The starting design is a 64-residue helical minibinder modelled against a peptidase M24 domain-containing protein from Planctomycetota.

Target: MRDFGGHGTAFEPIVGVGPTAALPHAHAGSRRLSEHPVLLVDWGAVSGQGYRSDLTRVFITGKPTKQIEKVYKTVLMAQQAAIAAIRPGALCSDVDRIARSLIADAGFGRFFGHGLGHGFGLEIHESLRMSPLSQQVFEPGMVITVEPGIYLPEKFGVRIEDDVLVTPTGCEVLTSVPREFEQSIVGVLA

Starting design: MTREEVDEILGANPENLVAFVRLTGDLTADEVARFVREARRRGRTNLGALIEVIRELIAEARRQ

Folding the sequences together gives this model.
């Protein structure tokens, strides 16, 4: 069904607490945000001119375990490596492989079950996909998401999503929200 | 599209993100989703505007 007032981001925001964050599209549920230190929030917004932006962040709302910290830092490292590889002419599947290999090398390969990102905005390249089999290449002017994730069933999940603009020589991250693990700690809610 | 334009569209600066989490910390995820849905129904899509509506909705609920 066609979205009213929105374009591809008219979906309800994803709010995942602990085990619910391990389900990429799970409903919100009855957990209080204070019940687990992992809070995943994914939302998109559309400007009055029709420009779209998507953002996913994970907030640490209590004391993280060592596994939470390792998973978070692995996702961030994978995202940063993928972003560094985005440039005109690069193959989308190669960039997906960079992030996916880092996640797999950390022992979490089977817990990253979606493509790395996709095109969006007003550009004709909204069909672009960064996935293991994509034969598409980046071109200057494309706006794309970079959103690696690790989802540990019944425990928690982490996805870090940013928008990037492909430039003539590389790419520019358009979303300015800090991503470092230490900056994701919002304090102790419980 | 520029970084400034994206920041305006999302309103998701660090201050707003911390405010959102602290504002909603005592709520269930279902309650947060419901308040966000209501704020979006009122035409509020950037995070700063969502926070203002959610603050109002929480205040209304507390008066009950």
């Amino acid at each position: 069904m066609r979205d009213f007032g929105g374009h591809g981001t008219a979906f309800e925001p994803i709010v995942g607490v602990g085990p619910t964050a391990a389900l990429p599209h799970a409903h919100a549920g009855s957990r209080r945000l204070s019940e687990h230190p992992v809070l995943l929030v994914d939302w998109g917004a559309v400007s009055g001119q029709g420009y779209r932006s998507d953002l996913t962040r994970v907030f640490i709302t209590g004391k993280p375990t060592k596994q939470i910290e390792k998973v978070y830092k692995t996702v961030l490292m994978a995202q940063q490596a993928a972003i560094a590889a985005i440039r005109p002419g690069a193959l989308c599947s190669d960039v997906d492989r960079i992030a996916r290999s880092l996640i797999a090398d950390a022992g979490f390969g089977r817990f990253f079950g979606h493509g790395l990102g996709h095109g969006f905005g007003l550009e004709i390249h909204e069909s672009l996909r960064m996935s293991p089999l994509s034969q598409q290449v980046f071109e200057p002017g494309m706006v794309i998401t970079v959103e690696p994730g690790i989802y540990l069933p019944e425990k928690f999940g982490v996805r870090i999503e940013d928008d990037v603009l492909v430039t003539p020589t590389g790419c520019e991250v358009l979303t300015s929200v800090p991503r470092e693990f230490e900056q994701s700690i919002v304090g102790v809610l419980a | 599209m520029t970084r400034e334009e994206v920041d305006e569209i999302l309103g998701a600066n660090p201050e707003n993100l911390v405010a959102f989490v602290r504002l909603t910390g005592d709520l269930t995820a279902d309650e947060v989703a419901r308040f966000v849905r209501e704020a979006r129904r009122r035409g509020r899509t950037n995070l700063g505007a969502l926070i203002e509506v959610i603050r109002e909705l929480i205040a209304e609920a507390r008066r009950q």

The binder's first helix lies along target strands near A45, S53 and E172, and its second covers a hydrophobic patch including target L39, F59 and V186. The following loop and third helix meet target residues 28 to 33, and the fourth helix touches target W43.

All structures and binding effects here come from computation, not measurement. Each variant is made from, and compared with, the best design so far, called the template.

## Variant 1: I9L

Binder I9, in the first helix, rests against target A45 and S47. Is I9L likely to hurt the interaction?

Prediction: No, it probably stays the same, and the template is unchanged. Leucine keeps these contacts and adds target V46. The two hydrophobic isomers seem to fit about equally well.

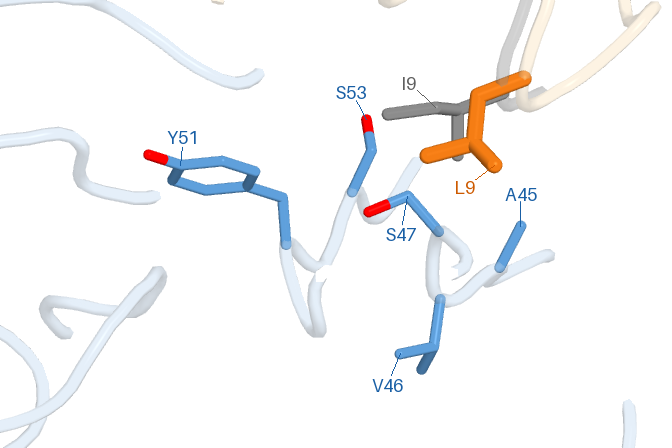
I9L near target A45, V46 and S47, with the old side chain gray, the new one orange and target residues blue. Dashes in these pictures mark polar contacts in a single prediction; the text goes by what most predictions agree on, which may be fewer bonds.

## Variant 2: G25P/L27P

Binder G25, ending the second helix, grazes target L33, S34 and L189, while loop residue L27 pairs its backbone with target L33. Does G25P/L27P sacrifice predicted binding strength?

Prediction: No, strength is preserved, and the template stays. P25 makes no lasting contact, but P27 keeps the backbone bond and leans on target L33. The pose shifts: binder D26 gains hydrogen bonds to the backbone of target L33 and S34, while R3 loses its bonds to target E172 and V173. Gains and losses may cancel.

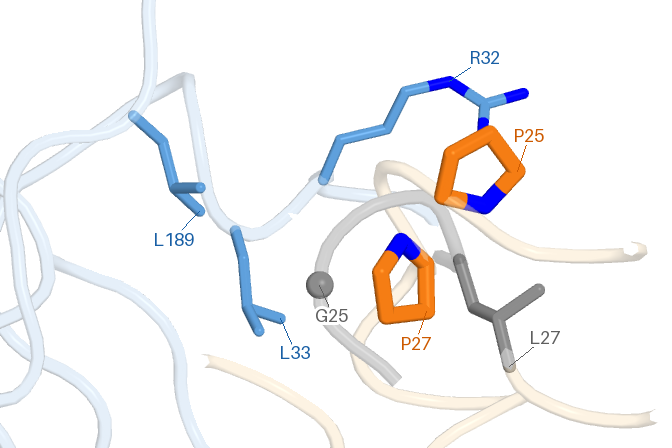
G25P/L27P beside target R32, L33 and L189.

## Variant 3: R22F/A29F

Binder R22, in the second helix, only brushes target V186. Binder A29, in the third, touches target A28 and shares a backbone hydrogen bond with target R31. Is R22F/A29F tolerated without loss of modelled affinity?

Prediction: No, much affinity is lost, and the variant is dropped. No reliable pose emerges. A rigid ring may crowd the target where alanine fitted, but either substitution could be responsible.

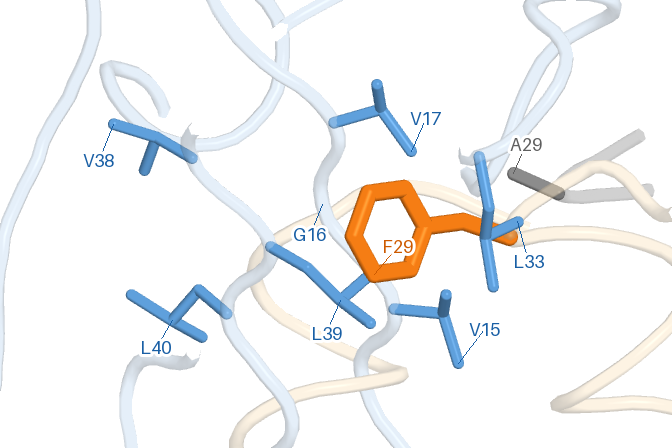
A29F, laid onto the template's pose, near target V15, V17 and L33.

## Variant 4: L10I/V18I/V32D

In successive helices, binder L10 contacts target S53 and L55, V18 contacts target V186, and V32 contacts target L33. How would you describe the impact of L10I/V18I/V32D on binding?

Prediction: Strongly negative, most likely, so the template stands. The binder cannot be placed with confidence. Putting a charge at a hydrophobic contact is the most drastic change, though this variant cannot separate it from the isoleucines.

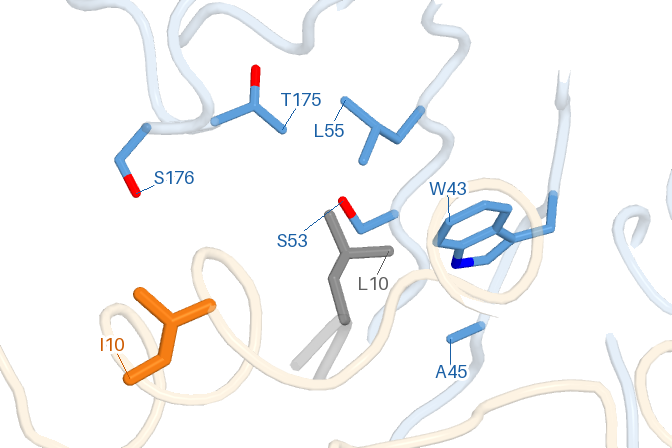
L10I, laid onto the template's pose, near target W43, S53 and L55.

## Variant 5: A12E/D26S

Both positions lie in binder loops. A12 lightly touches target W43, L55 and V177, and the backbone of D26 hydrogen-bonds to target R32. Would you keep A12E/D26S or drop it?

Prediction: Drop it; binding suffers and the pose is uncertain. Glutamate may be unwelcome among hydrophobic neighbours, or serine may forfeit a useful negative charge near target R32.

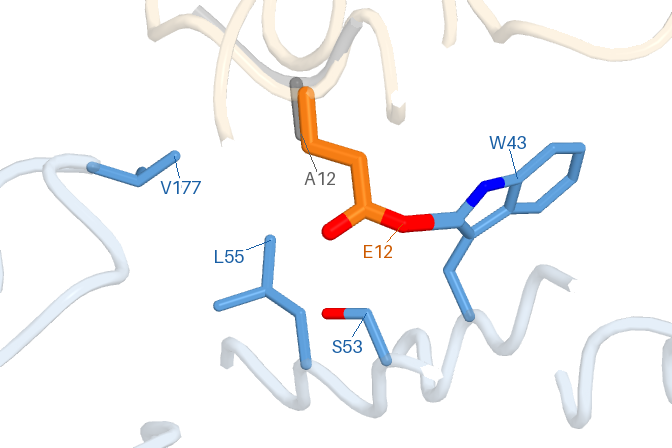
A12E near target W43, L55 and V177.

## Variant 6: R3K

Binder R3, in the first helix, forms a salt bridge with target E172 and hydrogen-bonds to the backbone of target V173. For binding, is R3K an upgrade or a downgrade?

Prediction: Neither; it is a sideways move, and the template stays. Lysine lies against target E172 and L174 without those bonds. A long, flexible, positive side chain appears to be enough.

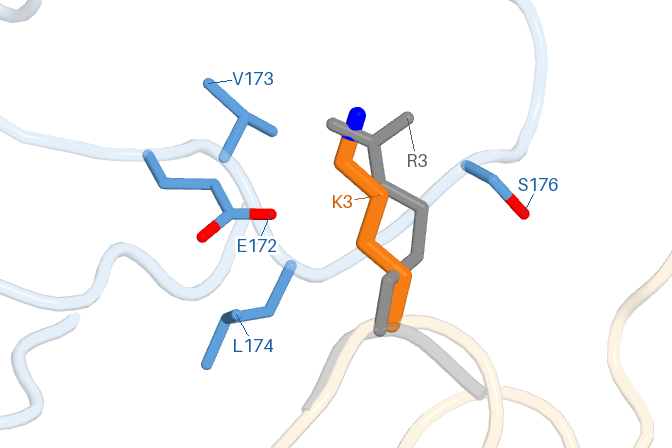
R3K beside target E172, V173 and L174.

## Variant 7: V32D

Binder V32 sits in the third helix against target L33. Is V32D alone likely to hurt the interaction?

Prediction: Yes, it likely hurts badly, and it is discarded. No dependable pose remains. Burying a carboxylate against leucine probably strips away its water with nothing in return. This substitution could account for the loss in variant 4 by itself.

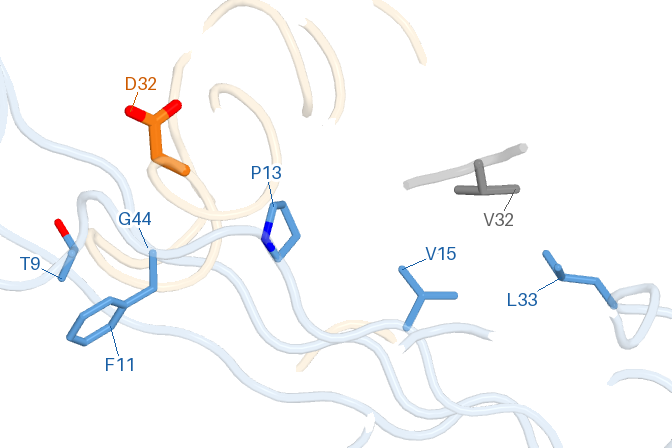
V32D, laid onto the template's pose, near target P13, V15 and L33.

## Variant 8: L17K/D26Y/L27I

Binder L17, in the second helix, nestles against target F59 and V177. Loop residues D26 and L27 bond through their backbones to target R32 and L33, respectively. Does L17K/D26Y/L27I sacrifice predicted binding strength?

Prediction: Yes, strength is sacrificed, and the template stands. The placement becomes unreliable. Lysine on a hydrophobic patch is a plausible cause, but the loop substitutions may contribute.

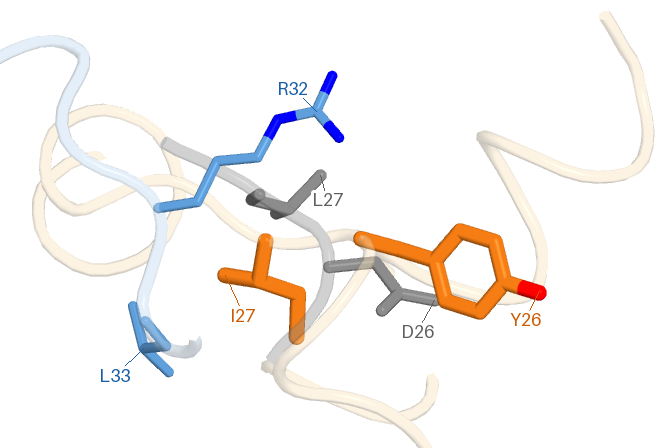
D26Y/L27I beside target R32 and L33.

## Variant 9: L10Q

Binder L10, in the first helix, rests on target S53 and L55. Is L10Q tolerated without loss of modelled affinity?

Prediction: Yes, with affinity about unchanged, so the template stays. Glutamine still touches target L55 and hydrogen-bonds to target W43 and S53. These bonds may repay the cost of placing a neutral polar group here.

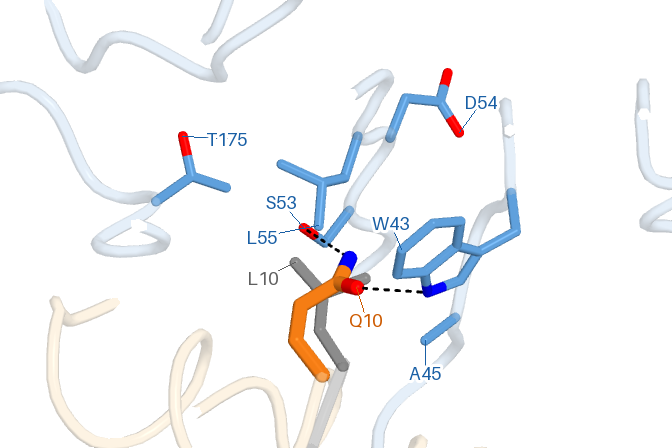
L10Q among target W43, S53 and L55.

## Variant 10: R3Y/V21A

Binder R3 bonds to target E172 and V173, while V21, in the second helix, sits among target L39, F59, V186 and L189. How would you describe the impact of R3Y/V21A on binding?

Prediction: Negative, most likely, and neither substitution is kept. The model settles on no clear pose. Tyrosine removes a positive charge and alanine may leave a hydrophobic hollow underfilled, so either could matter.

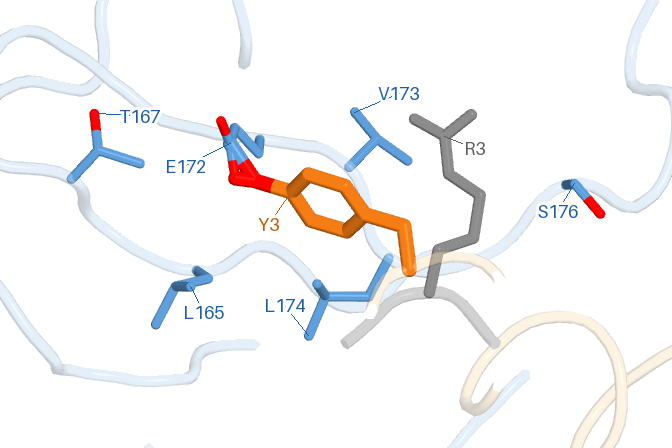
R3Y near target E172, V173 and L174.

## Variant 11: D7Y/V21S/R37K

Binder D7, in the first helix, hydrogen-bonds to target S176. V21 occupies the patch around target L39 and F59, and R37, in the third helix, forms a salt bridge with target E12. Would you keep D7Y/V21S/R37K or drop it?

Prediction: Drop it; binding suffers, with no trustworthy pose. As in variant 10, a smaller residue at binder position 21 accompanies a loss, although losing D7's hydrogen bond is another possible cause.

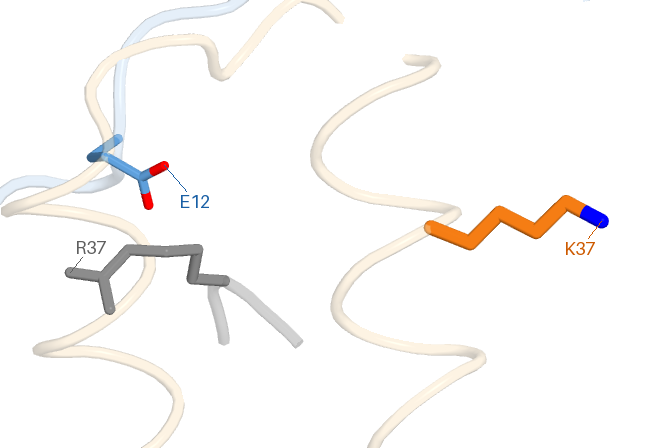
R37K, laid onto the template's pose, near target E12.

## Variant 12: R3F

Binder R3 pairs with target E172 and the backbone of V173. For binding, is R3F an upgrade or a downgrade?

Prediction: A downgrade, with an uncertain pose, so the template stands. Given that lysine is tolerated and the tyrosine variant also falls back, the site beside acidic target E172 seems to prefer a flexible cation to a ring.

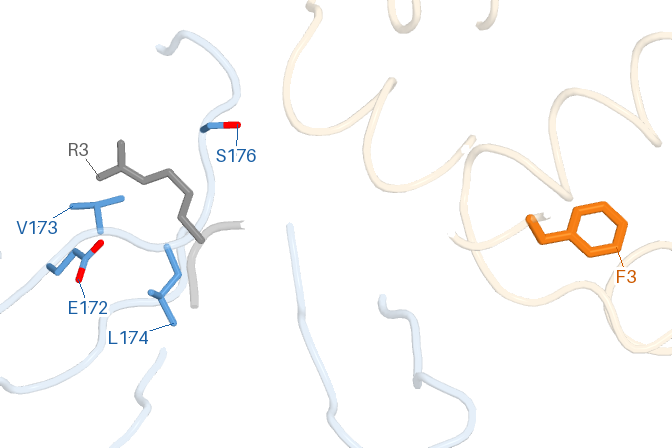
R3F, laid onto the template's pose, near target E172, V173 and L174.

## Variant 13: R37K

Binder R37 reaches from the third helix to a salt bridge with target E12. Is R37K alone likely to hurt the interaction?

Prediction: No, it probably stays the same, as does the template. Lysine makes no consistent target contact, so the salt bridge appears dispensable. That points toward D7Y or V21S as the trouble in variant 11.

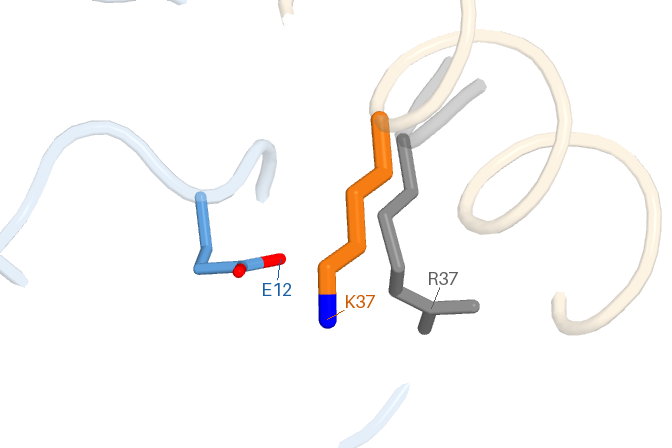
R37K near target E12.

## Variant 14: A29Q

Binder A29 touches target A28 and pairs its backbone with target R31. Does A29Q sacrifice predicted binding strength?

Prediction: No, strength improves, and this variant becomes the template. Glutamine keeps those contacts, reaches target V15, and hydrogen-bonds to target T20 and the backbones of target V17 and G29. A flexible side chain with a polar tip probably fills space that alanine leaves empty while finding partners for its amide.

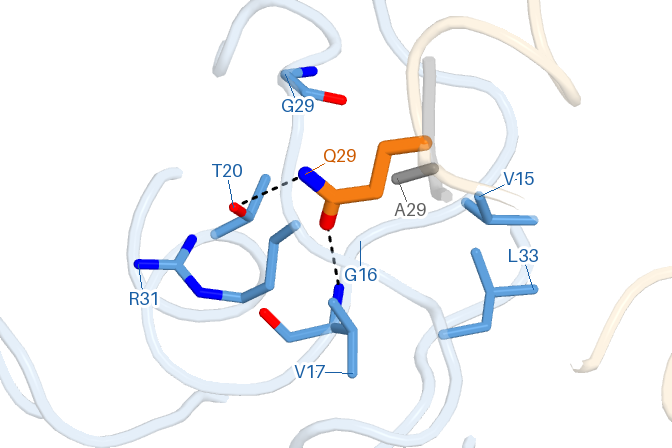
A29Q among target V15, V17, T20, G29 and R31.

## Variant 15: L10E/L27E

In the new template, binder L10 touches target W43, G44 and S53, and its backbone hydrogen-bonds to target W43. Binder L27 pairs its backbone with target L33. Is L10E/L27E tolerated without loss of modelled affinity?

Prediction: No, affinity falls sharply, and the variant is dropped. No convincing pose is found. Since these positions have accepted glutamine and proline, respectively, the added negative charge is a likely cause, at one site or both.

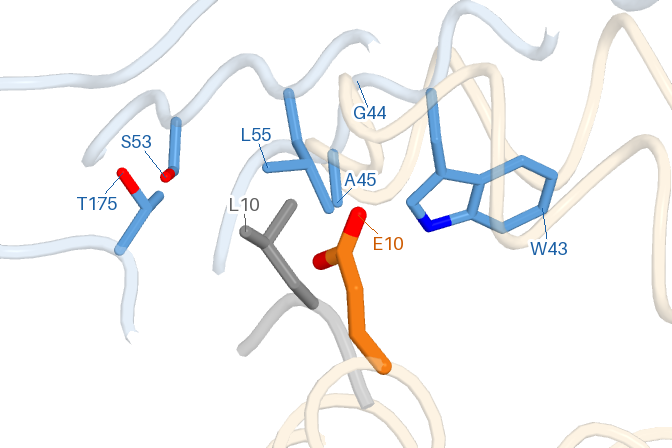
L10E, laid onto the template's pose, near target W43, G44 and S53.

## Variant 16: P14Q/T24V

Near opposite ends of the second helix, binder P14 rests on target P178 and T24 just grazes target L33. How would you describe the impact of P14Q/T24V on binding?

Prediction: Strongly positive, most likely, and both substitutions enter the template. Q14 stays against target P178 and adds a hydrogen bond to the backbone of target Q183. V24, with a methyl in place of threonine's hydroxyl, settles onto target L33. Both changes make chemical sense, but their shares of the gain are unknown.

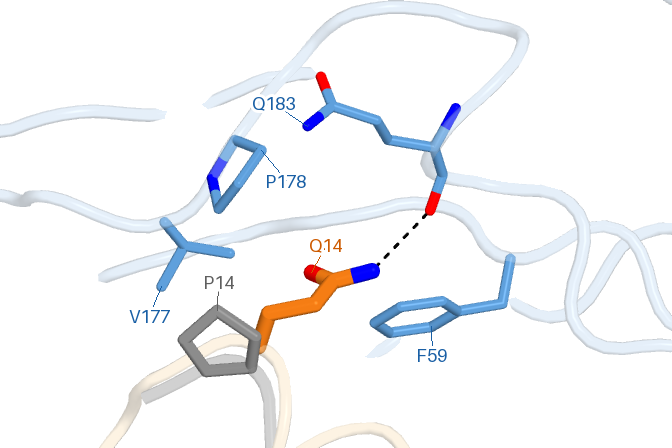
P14Q near target P178 and Q183.

## Variant 17: M1F/Q29L/L47K

At the binder's N-terminus, M1 touches target Y51 and V143. Binder Q29 hydrogen-bonds to target T20 and the V17 backbone, and L47, in the fourth helix, lies on target W43. Would you keep M1F/Q29L/L47K or drop it?

Prediction: Drop it; binding suffers greatly. F1 adds contact with target L174, but L29 keeps only the hydrogen bonds made by its own backbone, and K47 leaves target W43. Losing the amide, the hydrophobic cover on the tryptophan, or both may explain the decline.

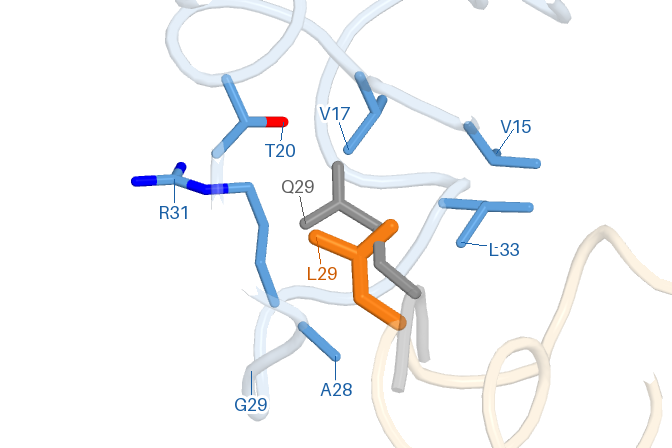
Q29L among target V15, V17, T20 and L33.

## Variant 18: R3K/I9L/L50A

Binder R3 bonds to target E172 and V173, I9 lies along target A45, V46 and S47, and L50, in the fourth helix, touches target W43. For binding, is R3K/I9L/L50A an upgrade or a downgrade?

Prediction: An upgrade, and it becomes the template. K3 rests on target E172 and L174, L9 and A50 keep their predecessors' partners, and binder L17 and F20 gain contact with target V41. R3K and I9L were each neutral on the starting design, so a smaller residue at position 50 may let the binder seat better. L50A is never tried alone, however, and the contacts do not settle the cause.

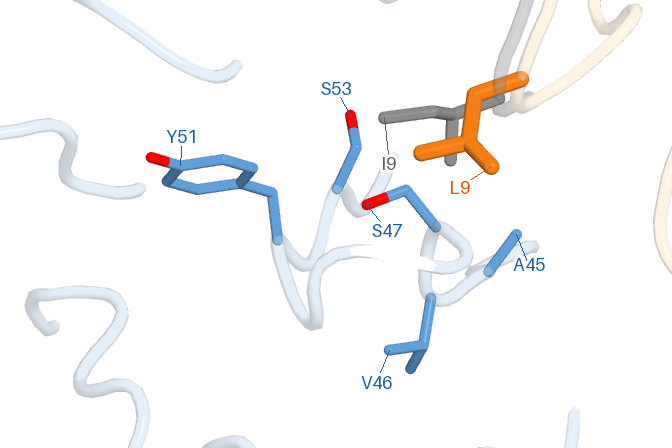
I9L along target A45, V46 and S47.

## What this target wants

The best design overall carries R3K/I9L/P14Q/T24V/A29Q/L50A. It is predicted to bind far better than the starting design, and its interface is modelled with confidence.

Final design: MTKEEVDELLGANQENLVAFVRLVGDLTQDEVARFVREARRRGRTNLGAAIEVIRELIAEARRQ

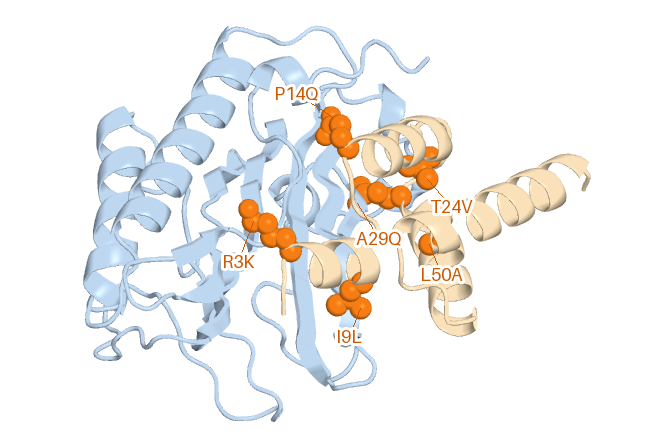
The final complex, with the target pale blue, the binder pale orange and the side chains that differ from the start as orange spheres.

The predictions favor a hydrophobic centre, with binder L17 and V21 on the patch formed by target L39, V41 and F59, valines at 24 and 32 against target L33, and L47 and A50 on target W43. Of these positions, only 32 is tested alone.

Around that centre, they favor lysine or arginine at binder position 3 beside target E172, leucine or isoleucine at 9, and leucine or glutamine at 10. Glutamine at 14, introduced with V24, reaches the target backbone. Glutamine at 29 improves predicted binding by itself, although its contacts are not evident in the final model. The backbone pairing of binder position 27 with target L33 persists, whereas the salt bridge to target E12 appears optional.

The clearest things to avoid are aspartate at binder position 32 and an aromatic ring at 3. Combined variants also caution, less firmly, against charges at 10, 12, 17, 27 and 47, smaller side chains at 21, and large hydrophobic ones at 29.